# Mutational analysis of a nanobody against a Sulfurimonas phage protein

The starting design was a nanobody (VHH) that sat against a phage protein from Sulfurimonas using CDR2, the adjoining framework and CDR3. Every structure and binding outcome described here was computed rather than measured.

Target: MSRVIIEKECGCFKRSDYQNNVEYATKEEALTQALEIAKDMNEVFCKKHVFQAVENGDDIVIKVDMN

Starting nanobody, numbered sequentially: QVQLVESGGGLVQAGDSLRLSCAASGRTFSDYNMGWFRQALGKEREFVAVILSSGGIGYYTDSVKGRFTISRDNAKNTVYLQMNSLKPEDTAVYYCARTKGTLVGNVEDESEYGYWGQGTQVTVSS

In silico complex, binder last:
Amino acid sequence: MSRVIIEKECGCFKRSDYQNNVEYATKEEALTQALEIAKDMNEVFCKKHVFQAVENGDDIVIKVDMN
Amino acid sequence: QVQLVESGGGLVQAGDSLRLSCAASGRTFSDYNMGWFRQALGKEREFVAVILSSGGIGYYTDSVKGRFTISRDNAKNTVYLQMNSLKPEDTAVYYCARTKGTLVGNVEDESEYGYWGQGTQVTVSS
């Protein structure tokens, strides 16, 4: 079991349909989802932050930094 | 070349729900982001929601997040706006819009949208 964890819920993330702390059966599924979230946040929803998916043990953490 | 036709507007009471539909003509509906904007009498047209072509993820203005849900059915070339817990301040003409291209831009900005419907009136009375 692997979770996708968004490090910081900025306003743009909160306005999207994306959810935080979602659990997946495999780390591969979690990574695929995390990469999709980061792509949408970086390219479309949020100009103020940079989102980056990083493996952390069994989980994937999406790091959020200032752009 | 692209035509957008909204439907589903009407007069309802505060707390009611409505579902708006927008039928799009054209061959490449699934490639484009689709949005809803609204304009209340005497006000500027404002962003309500957008749904991405990839993944179908919605993004909303603050005042409607949690109450409105945008969705799309690519087989029917249709985008929907499910409006729950309606308030009098939701009263407006609602417009469906399609982005000019598939390029990434500011999806809240009207200038990113090149095709617009005629609008459907939603009136919410107290």
């Amino acid at each position: 079991m692997s979770r996708v964890i968004i490090e910081k819920e900025c306003g743009c993330f909160k306005r999207s349909d994306y959810q935080n702390n979602v659990e997946y059966a495999t780390k591969e599924e979690a990574l695929t989802q995390a990469l999709e979230i980061a792509k949408d946040m970086n390219e479309v929803f949020c100009k103020k932050h940079v989102f980056q998916a990083v493996e952390n043990g069994d989980d994937i953490v999406i790091k959020v930094d200032m752009n | 070349q692209v035509q957008l036709v909204e439907s589903g507007g009407g007069l309802v009471q505060a707390g009611d729900s409505l579902r708006l539909s927008c039928a799009a003509s054209g061959r490449t509906f699934s490639d484009y982001n689709m949005g809803w904007f609204r304009q209340a009498l005497g006000k500027e047209r404002e962003f309500v929601a957008v749904i991405l072509s990839s993944g179908g993820i919605g993004y909303y203005t603050d005042s409607v997040k949690g109450r409105f849900t945008i969705s799309r059915d690519n087989a029917k070339n249709t985008v929907y706006l499910q409006m729950n817990s309606l308030k009098p301040e939701d009263t407006a003409v609602y417009y469906c819009a399609r982005t000019k291209g598939t390029l990434v831009g500011n999806v809240e900005d009207e200038s990113e949208y090149g095709y617009w419907g005629q609008g459907t009136q939603v009136t919410v009375s107290s």

Binder residues L52, I57 and Y59 surrounded the target's helical F45, while L52, V104 and V107 covered neighboring V44. The backbones of binder G58 and Y60 hydrogen-bonded to those of target D17 and R15, respectively, and binder E108 formed a salt bridge with R15.

## 1. I57S+N106D

The I57S+N106D mutant ranked worse than the starting design. S57 still met target Y18 and F45, and position 106 made no stable contact before or after, but binder V104 left target E43. Serine probably covered the aromatic rings less well than isoleucine, although the added charge may also have mattered.

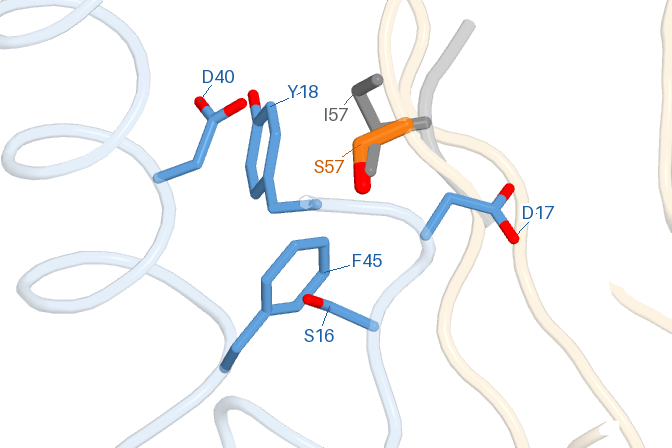
I57S near target Y18 and F45, with the old side chain gray, the new one orange and target residues blue. Throughout, dashed lines are the polar contacts of just the one model drawn; the description keeps to bonds found in a majority of the models.

## 2. G55R+Y59F+V104D

Predicted affinity increased with G55R+Y59F+V104D, which became the working design. Where glycine had only grazed target E36, R55 lay against it and hydrogen-bonded to target Y18 and Q33. F59 kept the ring contacts with target C12, R15, S16 and F45 but lost the hydrogen bond to R15, and D104 withdrew from target E43 and V44. Binder D62 gained a salt bridge to R15, while binder K65 lost its hydrogen bond to the target K14 backbone. Arginine's reach plausibly helped, but its effect was not isolated.

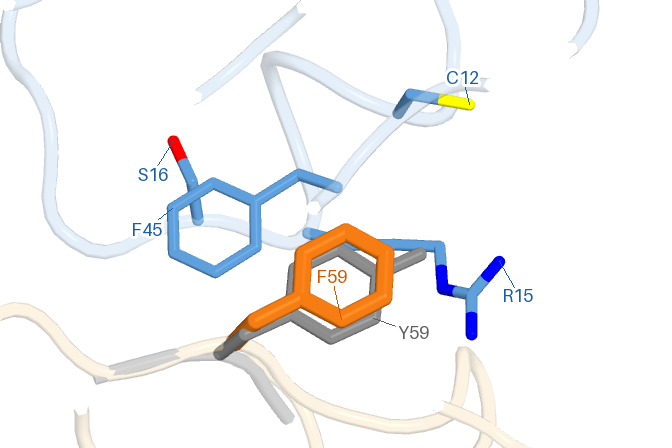
Y59F beside target C12, R15, S16 and F45.

## 3. G58N+V107Y

G58N+V107Y was computed to be highly unfavorable. The mutant could not be placed reliably on the target, so its contacts are unknown. G58 had paired with the target D17 backbone and V107 had rested on target V44; larger side chains may have crowded either site.

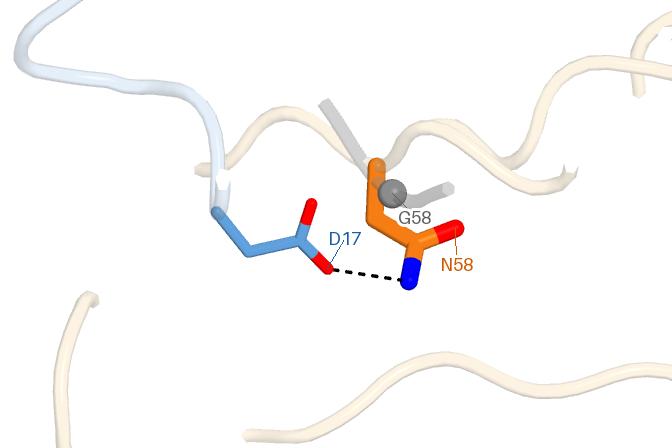
G58N beside target D17.

## 4. I57S+G105W+E108W

I57S+G105W+E108W ranked far worse than the working design, and no dependable binding mode emerged. The mutations shortened the side chain facing target Y18 and F45, added bulk near target K47 and removed the acid paired with target R15. Any of these could have contributed.

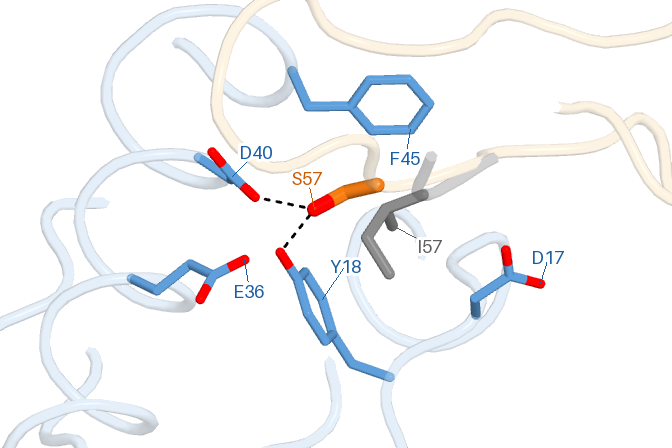
I57S with target D17, Y18 and F45.

## 5. L52M+R55N+G58R

L52M+R55N+G58R was a much poorer predicted binder, with an uncertain orientation. It altered the leucine lying on target D40, V44 and F45 and shortened the residue reaching target Y18 and Q33. As in mutant 3, a side chain at position 58 may have obstructed backbone pairing with target D17.

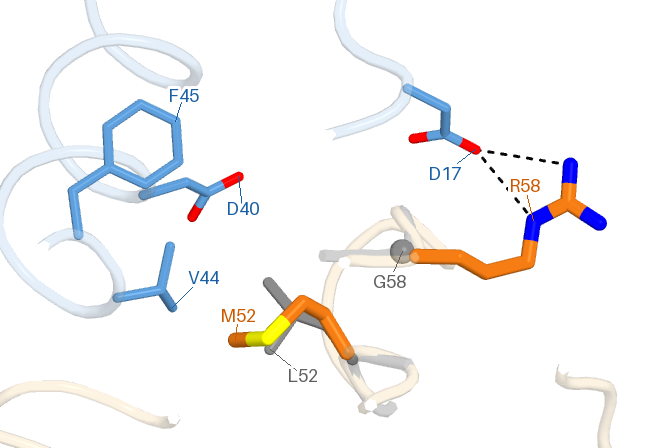
G58R and L52M with target D17, D40, V44 and F45.

## 6. V50M+R55Y+G105Y

V50M+R55Y+G105Y was predicted to destabilize the complex greatly. Y55 retained target Q33 and E36 but lost the hydrogen bond to Y18, and Y105 only brushed the surface. M50 reached target V44 and binder S54 hydrogen-bonded to target D40, yet binder L52 and I57 both lost target F45. The longer methionine may have displaced them.

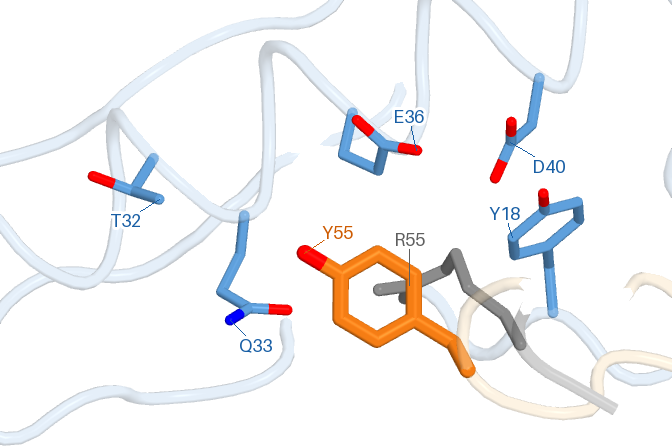
R55Y near target Y18, Q33 and E36.

## 7. V50S+L52Y+F59Y

Predicted affinity fell sharply with V50S+L52Y+F59Y, and the modelled complex was too uncertain to interpret. Y59 had been accommodated in the starting design, so the likelier causes were a bulky tyrosine at position 52 or a polar serine at position 50, both near target F45.

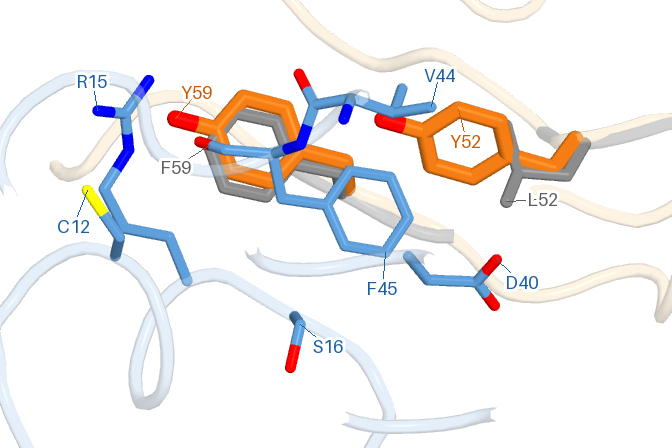
F59Y and L52Y overlaid on the earlier design's pose, near target R15, V44 and F45.

## 8. V50D+L52P+R55Q

The V50D+L52P+R55Q mutant ranked far worse and had no trustworthy placement. A charge near hydrophobic target F45, a proline constraining the CDR2 backbone and the loss of arginine beside target E36 were all plausible liabilities.

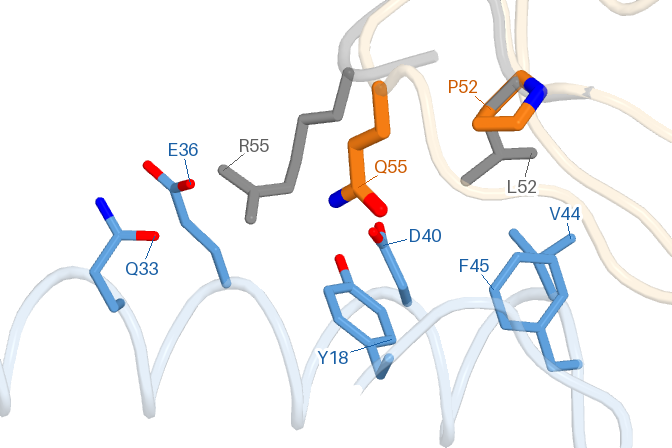
R55Q and L52P overlaid on the earlier design's pose, near target Y18, E36 and F45.

## 9. D104G+G105R

D104G+G105R was computed to be strongly unfavorable, leaving the binding geometry unresolved. The earlier contacts do not explain so large an effect: D104 had no stable partner, and G105 only skimmed target K47. Repulsion from that lysine or an altered CDR3 shape is possible.

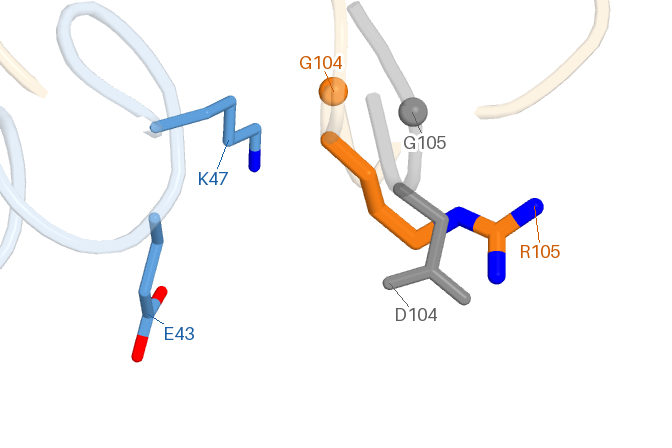
G105R and D104G overlaid on the earlier design's pose, near target E43 and K47.

## 10. R55F+F59Y+L103E

R55F+F59Y+L103E gave a far poorer predicted binder. F55 lay on target E36 and I37 without arginine's hydrogen bonds, and E103 gave up leucine's contact with target V44. Binder L52 lost target D40, and both L52 and I57 lost target F45. A restored hydrogen bond from Y59 to target R15 and a salt bridge from binder K65 to target D17 apparently could not offset the poorer hydrophobic coverage.

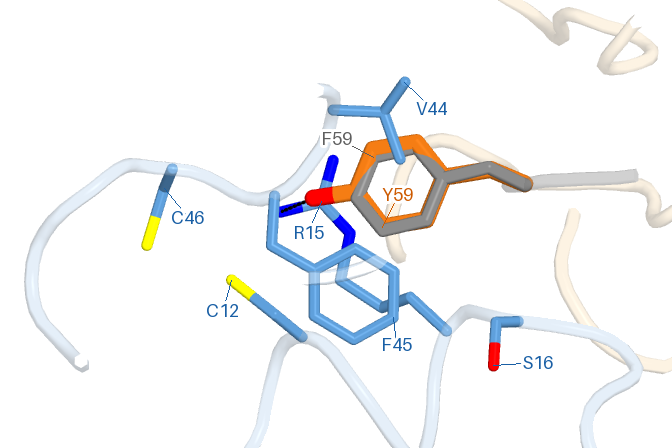
F59Y among target C12, R15, S16 and F45.

## 11. L103F+G105Y

L103F+G105Y left predicted affinity essentially unchanged and was not carried forward. Position 103 shifted from target V44 to E43, while Y105 made only glancing contacts. Binder R55 lost its hydrogen bond to target Y18, and binder D62 its salt bridge to target R15. This edge of the interface seemed to accept aromatic rings without rewarding them.

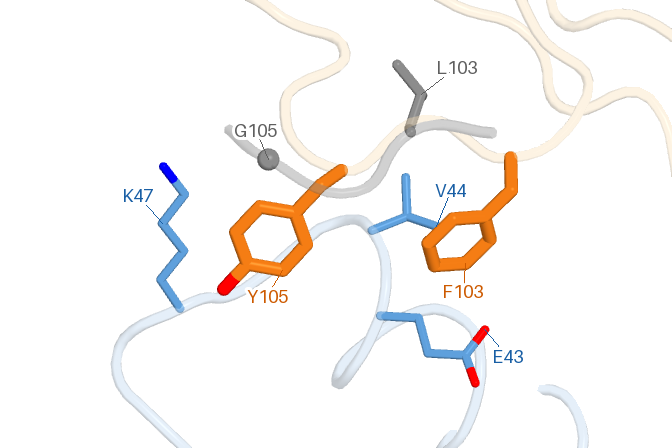
G105Y and L103F near target E43, V44 and K47.

## 12. L52W+R55M+G58A

A large destabilization was predicted for L52W+R55M+G58A, whose position on the target remained undefined. Tryptophan may have been too large for leucine's site on target V44 and F45, and even alanine may have crowded the approach to target D17. Methionine also lacks arginine's hydrogen-bond donors.

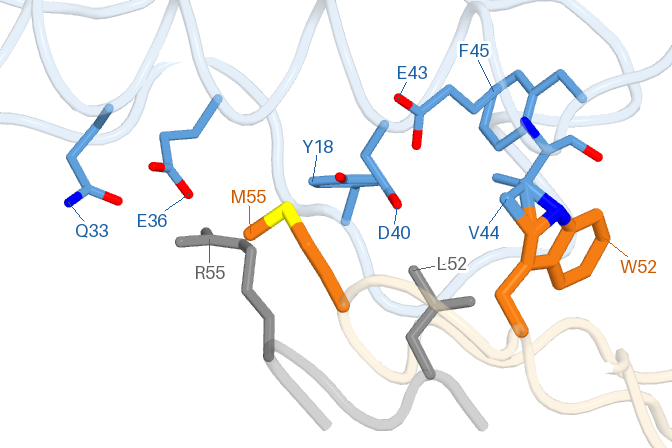
R55M and L52W with target Y18, E36, V44 and F45.

## 13. L52F+I57L

L52F+I57L ranked far worse. F52 retained only target V44 and L57 met target D17 and Y18, so neither reached target F45. Binder S54 and R55 gained contact with target D40, although R55 lost its hydrogen bond to Y18. Since both replacements were hydrophobic, side-chain shape appeared to matter here.

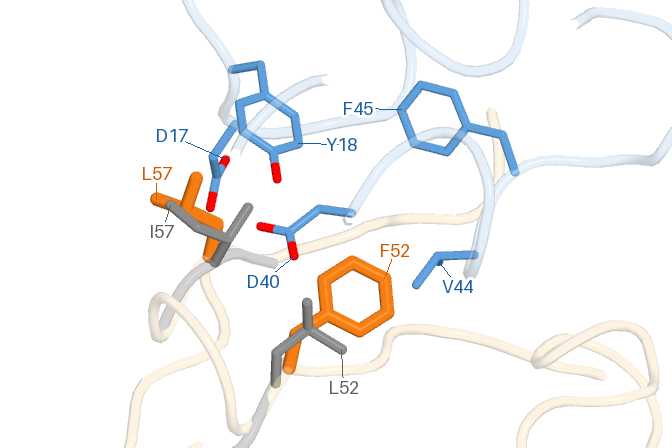
I57L and L52F with target Y18, V44 and F45.

## 14. L52I+I57L+L103D

With L52I+I57L+L103D, predicted affinity decreased steeply. I52 preserved leucine's contacts, but L57 again exchanged target F45 for D17, and binder R55 no longer bonded to target Y18. D103 lost target V44. The repeated shift suggested that isoleucine's branching at position 57 suits F45 better, although an acid at position 103 may have added to the cost.

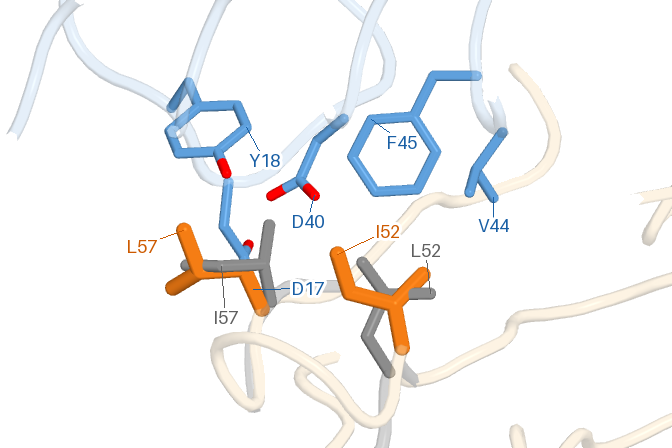
I57L and L52I with target D17, Y18, V44 and F45.

## 15. L52E+F59Y+V107A

L52E+F59Y+V107A was computed to be unfavorable. E52 took over from R55 in hydrogen-bonding to target Y18, but sat close to the like-charged target D40. Y59 bonded to target R15, and A107 paired with the target V44 backbone. Charge repulsion and the loss of target F45 by binder I57 probably outweighed these gains.

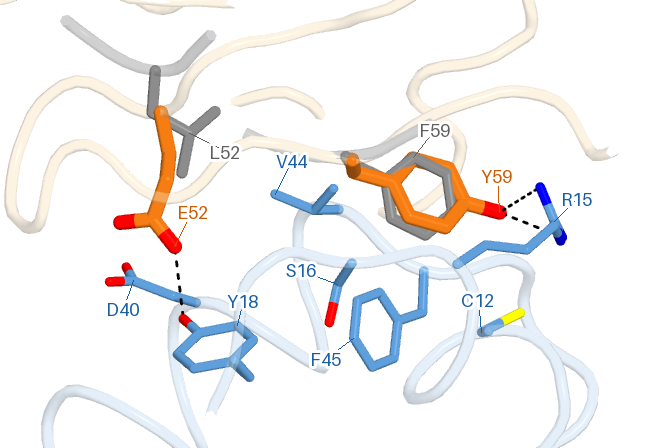
F59Y and L52E with target R15, Y18, D40 and F45.

## 16. R55M+N106W

The R55M+N106W mutant ranked better and became the working design. Whereas N106 had no stable partner, W106 spread across target E43, V44, F45, C46 and K47, and binder V107 gained a backbone hydrogen bond with V44. M55 stayed on target E36 but lost the bonds to Y18 and Q33. Binder D104 came close to the like-charged E43, and binder D62 lost its salt bridge. The broad indole ring most likely compensated for these costs, although it was not tested alone.

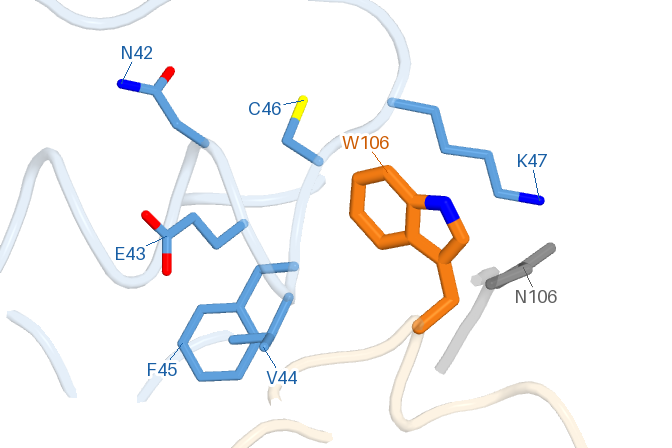
N106W beside target N42 through K47.

## 17. M55F+F59M+W106D

M55F+F59M+W106D was a much poorer predicted binder than the new working design. D106 lost all of tryptophan's contacts, and M59 kept target C12 and F45 but not R15 or S16. F55 added target I37, but binder L52 and I57 left F45, as they had in the other F55 mutant. Losing the rings at positions 59 and 106 probably compounded this CDR2 shift.

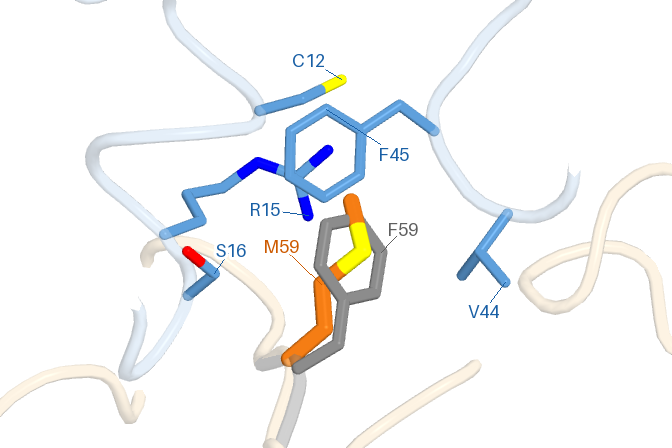
F59M with target C12, R15, S16 and F45.

## 18. M55R+G56P+T99P

M55R+G56P+T99P was predicted to stabilize the complex and was carried forward. The restored R55 now formed salt bridges with target E36 and D40, a good match for this acidic helix face. Binder I57 gained target D17, while binder L52 lost D40. P56 only grazed D17, and position 99 still had no stable contact. The prolines may have stiffened their loops, but their effect cannot be separated from that of arginine.

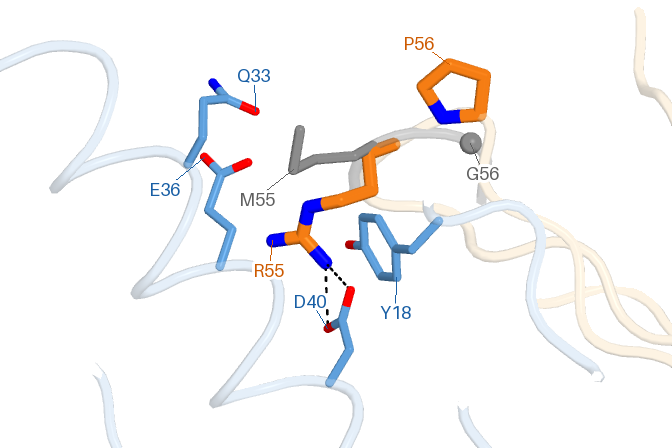
M55R and G56P near target Y18, Q33, E36 and D40.

## Final design and target preferences

Mutant 18 was the best design overall, ranking far better than the start with a confidently predicted interface. Relative to the starting sequence, it carried G55R+G56P+Y59F+T99P+V104D+N106W.

Final nanobody: QVQLVESGGGLVQAGDSLRLSCAASGRTFSDYNMGWFRQALGKEREFVAVILSSRPIGFYTDSVKGRFTISRDNAKNTVYLQMNSLKPEDTAVYYCARPKGTLDGWVEDESEYGYWGQGTQVTVSS

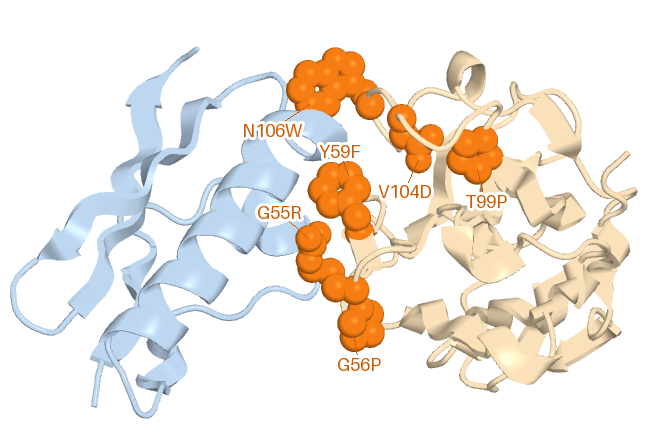
The final complex, with the target pale blue, the binder pale orange and side chains that differ from the start as orange spheres.

The predictions favor close hydrophobic coverage of target V44 and F45. In the binder, this came from leucine at 52, isoleucine at 57, an aromatic ring at 59, tryptophan at 106 and valine at 107. Around that core, they favor complementary charges: binder R55 against target E36 and D40, binder E108 against target R15, and binder D109 against target K47, all salt bridges in the final model. They also favor keeping the backbone pairing of binder G58, Y60 and V107 with target D17, R15 and V44, respectively.

The changes to avoid are those that pull CDR2 away from target F45, add a side chain at binder position 58, or place an acid at binder position 52 or 103. Every mutant that replaced V50, L52, I57 or G58 ranked worse, even when the replacement was conservative. Because mutations were always made in combination, these preferences for individual positions remain inferences.